# A nanobody against the ribonuclease VapC22

The nanobody covers a largely helical surface of the bacterial ribonuclease VapC22. Leucines, valines, alanines and a tyrosine make this surface partly nonpolar, while charged side chains and exposed loop backbone offer polar partners.

Target sequence: MKLLLDTHTLLWLVEGDAKLTERAADVVADSEAELFLSPASCWELGIKVGLGKIQLQEPLVDYLHDAVRLYELTVLPIGFAHVARVATLPHHHKDPFDRLLVAQALENGLTLLSGDKQLDAYGVARIW

Starting nanobody: QVQLVESGGGLVQAGGSLRLSCAASGFYDSLKTMAWFRRAPGKEREFVAAIIVLVHKTYYADSVKGRFTISRDHAKNTVSLQMNSLRPEDTAVYYCAAMERLSARYVRPEVYDYWGQGTRVTVSA

Backbone model:
Amino acid sequence: MKLLLDTHTLLWLVEGDAKLTERAADVVADSEAELFLSPASCWELGIKVGLGKIQLQEPLVDYLHDAVRLYELTVLPIGFAHVARVATLPHHHKDPFDRLLVAQALENGLTLLSGDKQLDAYGVARIW
Amino acid sequence: QVQLVESGGGLVQAGGSLRLSCAASGFYDSLKTMAWFRRAPGKEREFVAAIIVLVHKTYYADSVKGRFTISRDHAKNTVSLQMNSLRPEDTAVYYCAAMERLSARYVRPEVYDYWGQGTRVTVSA
């Protein structure tokens, strides 16, 4: 199963947070799962750290490297096809990071690993 | 205070199997990573396997991949190491270790806060 993390899921995985559901934990532990991380989520995290909304216990670069190593994440680059897909998405909400994640998921056949039920409106597959 | 107690060691023929257990007492809820290390005679401790307790994600040294399985038992306080297809080179004292955090440096003994006394595994040819 090919899973794309959102920003909160990344944080909860790295911090070992109990807000992960049992289903989310099970799919992450599955050895056949492929976990993807978008630069969009990395950028969103960087903004929140810079605004003081999130405090990390180490520099952001080290945090991201540690996350990639711990969970064997594949960074999925943002391409023109993803950007073009965003332009055609319905306007169910305004969050540019979520819209880009949806576009990447639809374009690449990925399932979102996200607790955000609002993303279902885009017709993207989602597990939580 | 967290204490770790290993059990299940012993003598086994090459090709055989053993299951090690590590029981944690005290505040098990604070432990986020548990691991097995081993020390062969005349050698440094080396990483064998680790598990992220909450999500059950597992990690293995290359030398044991496909033969050993780390798992968390239903009791919540116990982590096990199933060792199959044992070889004489697996002869060592096996140590349970734990830490209250997640770390990408999980292969390093220095990052672990708690250690058991060890259980001896001998694999005869």

Residues are numbered sequentially along each chain, without an antibody numbering scheme. The target's helices contribute L13, V14, E15, A25, V28, A29, D66, R69, L70 and Y71 to the site, and its loops add G16, D17, A18, L20 and E72. All structures and changes in binding are modelled and scored by computer, with no laboratory measurement.

Each candidate is made from the working design, the best so far, and compared with it. Replacements always refer to the binder.

## CDR2 and CDR3 around target L70 and Y71

The first candidate, K57V, replaces a CDR2 lysine that rests against target Y71 and forms a salt bridge with target E72. The replacement is predicted to be damaging. No reliable pose emerges, but valine has neither the charge nor the reach of lysine, so loss of the ion pair is a likely cause.

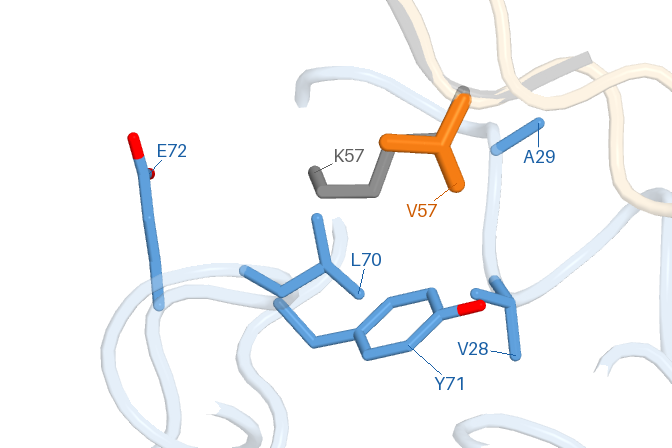
K57V is shown with the old side chain in gray, the new one in orange, and target V28, A29, L70, Y71 and E72 in blue. Only one of the repeated predictions is pictured each time, with dashes for its possible hydrogen bonds; a bond that most other predictions lack is treated as absent in the text.

L102T and S103D come together in CDR3, where the leucine contacts target V14 and the serine grazes target L70. The pair is predicted to be tolerated, with about the same score, and is not kept. The binder adopts a different pose: T102 hydrogen-bonds to the backbone of target L70 and lies against L70 and Y71, while D103 brushes target A29 and Y71. The new contacts may simply offset the old.

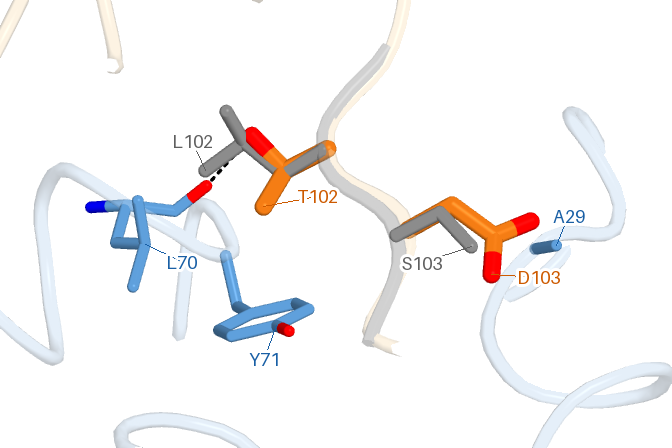
L102T and S103D appear near target A29, L70 and Y71, with the old binder laid onto the new pose.

V55H and Y59F alter a CDR2 valine that touches target A25 and a tyrosine that leans on target L70 and hydrogen-bonds to its backbone. This candidate is inferior by the score. It cannot be placed with confidence, and either a bulky polar ring at 55 or the missing hydroxyl at 59 could be responsible.

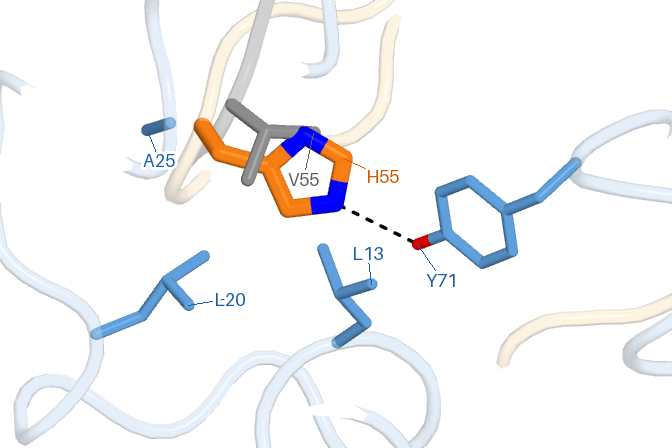
V55H is drawn with target L13, L20, A25 and Y71.

I52E puts an acid in place of the CDR2 isoleucine lying against target Y71. The calculation strongly disfavors it. The pose is uncertain, though burying a carboxylate on a nonpolar surface probably costs hydration with nothing in return.

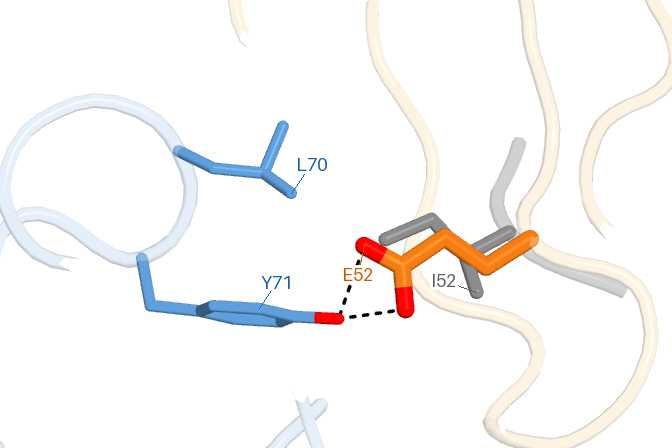
I52E is shown beside target L70 and Y71.

V55F enlarges the side chain that meets target A25 while keeping it nonpolar. By the score it is inferior, and the starting nanobody remains the working design. No dependable pose results, but the ring may be too large for the space.

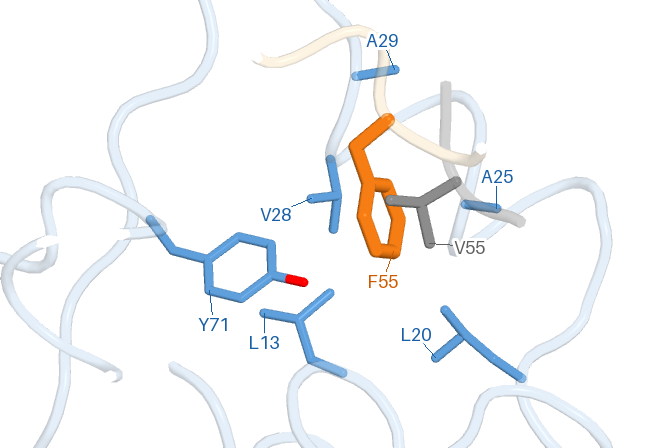
V55F appears with target L13, L20, A25, V28, A29 and Y71.

## The polar contacts near target D66 and E15

S103T adds a methyl group to the CDR3 serine that grazes target L70. It is predicted to be advantageous and enters the working design. T103 itself only skims target D66 and L70, but the backbone of binder A104 gains a hydrogen bond to D66. The branched threonine may steady the loop in a shape that allows this bond.

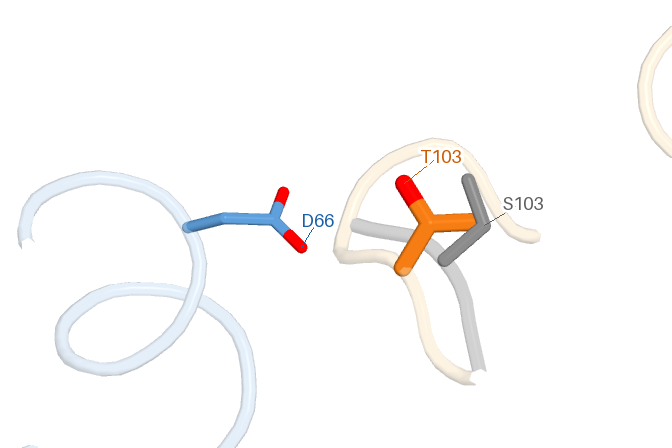
S103T is drawn next to target D66.

In CDR1, K32Q replaces a lysine that hydrogen-bonds to the backbone of target E15. The predicted damage is severe, and the model finds no convincing placement. Glutamine can also donate hydrogen bonds, but being shorter and neutral, it is probably a poor substitute for lysine's ammonium group.

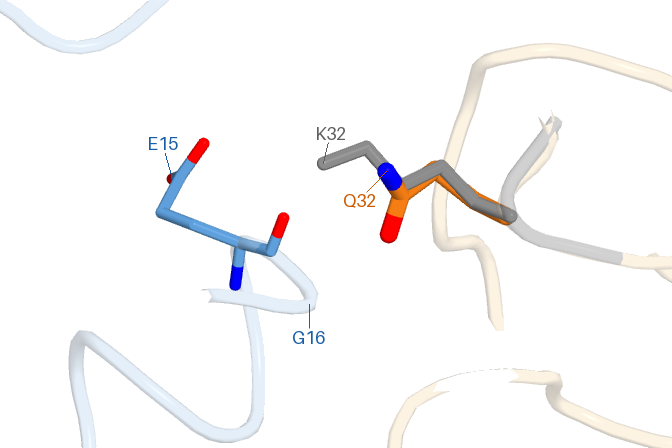
K32Q is laid onto the earlier design's pose, near target E15 and G16.

The next candidate combines H56G, at a CDR2 histidine in faint contact with target A29, and A104S, at an alanine that touches target D66, R69 and L70 and bonds to D66 through its backbone. The calculation favors the pair, and both are carried forward. S104 keeps the backbone bond and adds hydrogen bonds to D66 and R69, while G56 still just brushes A29. A small hydroxyl plausibly suits these charged partners, but glycine may also ease the CDR2 turn, so the credit cannot be assigned.

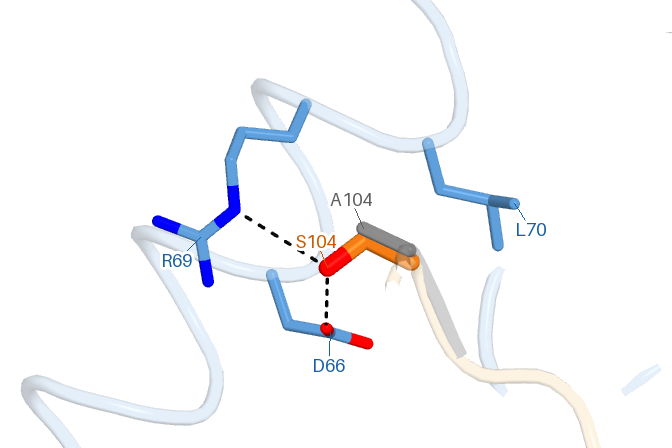
A104S is shown with target D66, R69 and L70.

## Positions around the contact with target V14 and L70

L102H replaces a leucine that now rests on both target V14 and L70. The candidate is far inferior by the score. Histidine retains both contacts and also reaches target E15 and G16, so touching more residues is not enough. Its flat, polar ring may fit this spot less well than leucine does.

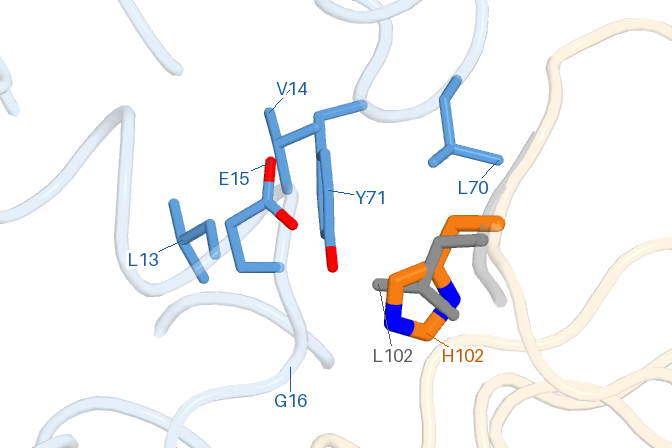
L102H appears among target L13, V14, E15, G16, L70 and Y71.

L102H is then paired with R105K, at an arginine that lightly touches target D66. The combination is disfavored, although less heavily than L102H alone. H102 leaves target V14 and hydrogen-bonds to the backbone of G16, while binder L54 loses target A18 and binder S104 loses its bond to target R69. K105 still only skims D66, so any relief it brings is probably indirect.

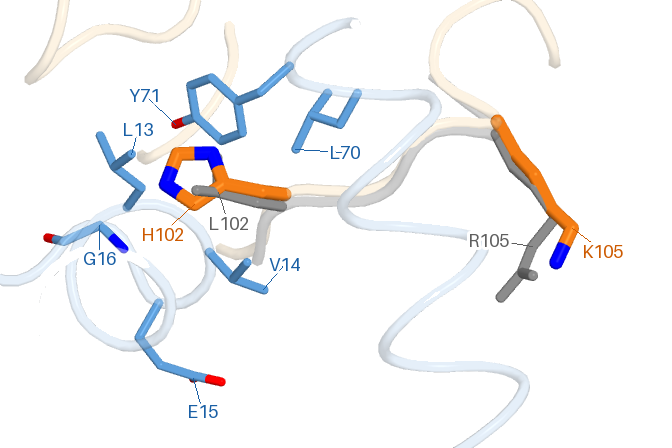
L102H and R105K are drawn with target L13, V14, E15, G16, L70 and Y71.

M99I changes a CDR3 methionine that has no consistent contact with the target. It is predicted to be damaging. Isoleucine makes no such contact either, yet binder S104 loses its backbone bond to target D66 and its bond to R69. The methionine may support the loop from behind.

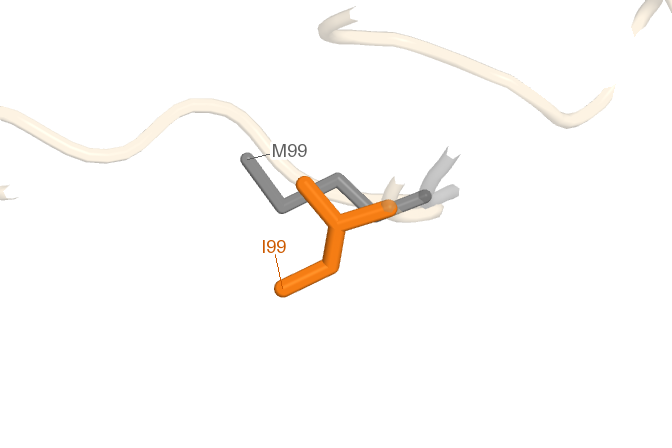
M99I is shown with no target residue close enough to be drawn.

T33M lengthens a CDR1 side chain that likewise lacks a steady target partner. This candidate is superior by the score and becomes the working design. M33 just reaches target L70, while binder Y59 loses its packing against L70 and binder L102 parts from target V14. These contacts do not readily explain the gain.

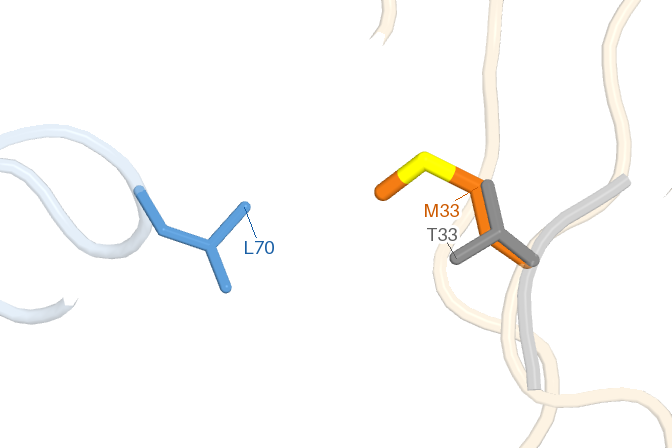
T33M appears beside target L70.

## Target G16, D66 and A25 around the rim

K32D reverses the charge of the lysine, which now hydrogen-bonds to the backbone of target G16. It is heavily disfavored by the calculation. D32 merely grazes target V14 and E15, and contacts shift widely: binder V55, R101 and L102 gain target Y71, Q57 and V14, respectively, but binder I52 and S104 lose target L70, and S104 loses its backbone bond to D66. Aspartate cannot donate a bond to a backbone carbonyl, and E15 may repel it.

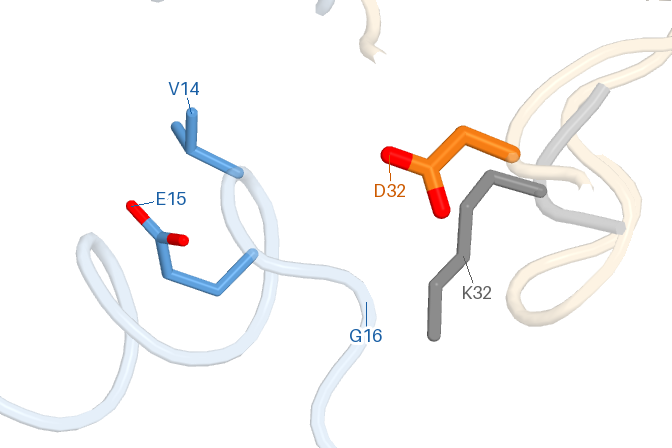
K32D is drawn with target V14, E15 and G16.

S104R replaces the serine that bonds to target D66 and R69 and sits against R69 and L70. The score makes it markedly inferior. R104 forms salt bridges with target D62 and D66 and contacts H65, and a few packing contacts appear elsewhere. However, binder K32 loses its bond to target G16, and binder I52 and L102 lose target L70. Accommodating the long side chain apparently costs more than the ion pairs return.

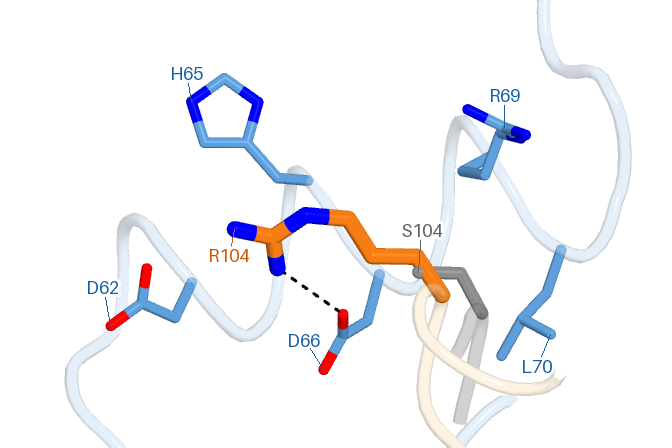
S104R is shown with target D62, H65, D66, R69 and L70.

K32R and M99I together change the lysine bonded to target G16 and the methionine without a steady contact. They are predicted to be very damaging. R32 bonds to the backbone of target E15 instead. Binder Y59 and L102 regain their packing against target L70 and V14, while binder V55 loses target A29 and S104 loses L70. M99I is already disfavored in an earlier background, so arginine's share is uncertain.

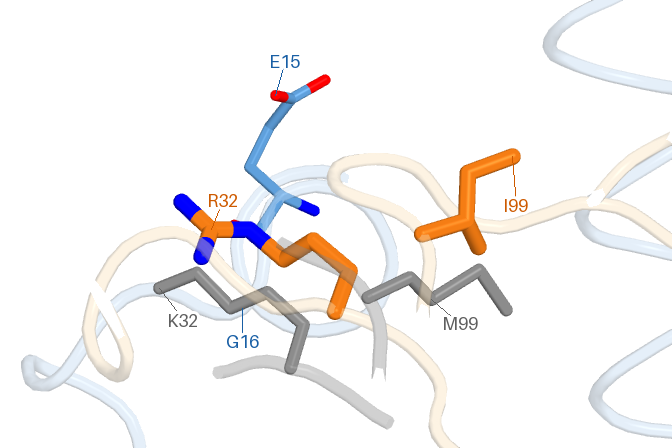
K32R and M99I appear with target E15 and G16.

V55L extends a valine that now nestles against target A25, V28 and A29. The calculation disfavors it. Leucine keeps A25 but trades V28 and A29 for target L13 and Y71, and binder Y59 regains packing against target L70. As with the rings tried here, a larger side chain seems to fit less well.

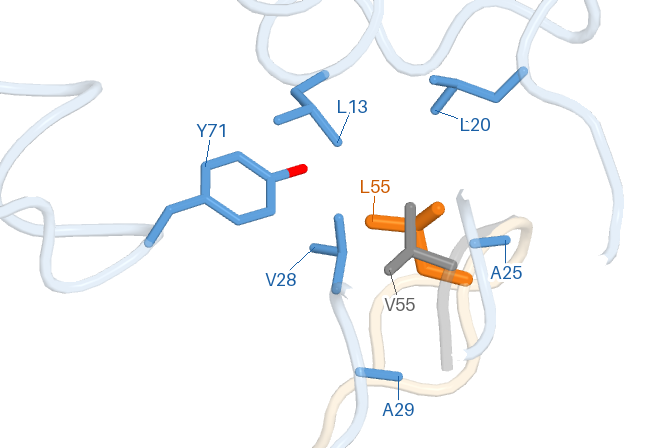
V55L is drawn among target L13, L20, A25, V28, A29 and Y71.

## The interface as a whole

The best design carries T33M, H56G, S103T and A104S. It is far superior to the start by the score, and its interface is predicted with confidence.

Final nanobody: QVQLVESGGGLVQAGGSLRLSCAASGFYDSLKMMAWFRRAPGKEREFVAAIIVLVGKTYYADSVKGRFTISRDHAKNTVSLQMNSLRPEDTAVYYCAAMERLTSRYVRPEVYDYWGQGTRVTVSA

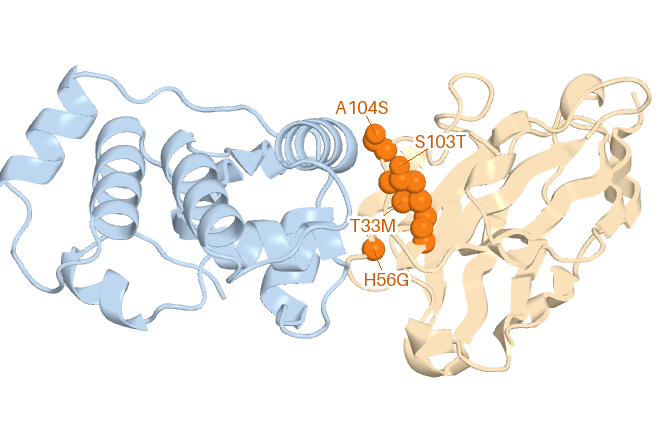
The final complex shows the target in pale blue and the binder in pale orange, with side chains that differ from the start as orange spheres.

The predictions favor a binder that covers target L70 and Y71 with nonpolar surface, supplied here by I52, L102 and Y106. Binder L54 lies along the target loop from G16 to A18, and a compact valine at 55 suits target A25, V28 and A29.

Around this patch they favor polar groups of matching reach: lysine at 32 for the target backbone at G16, lysine at 57 for target E72, and Y59 for the backbone of target L70. Serine at 104, tested only together with glycine at 56, engages target D66 and R69. Threonine at 103 and methionines at 33 and 99 are preferred despite little or no direct contact.

The predictions advise against an acid at 52, larger residues at 55, histidine at 102, arginine at 104, and giving up the lysine at 32 or 57. On this surface, even a new salt bridge can be disfavored when it comes at the expense of existing contacts.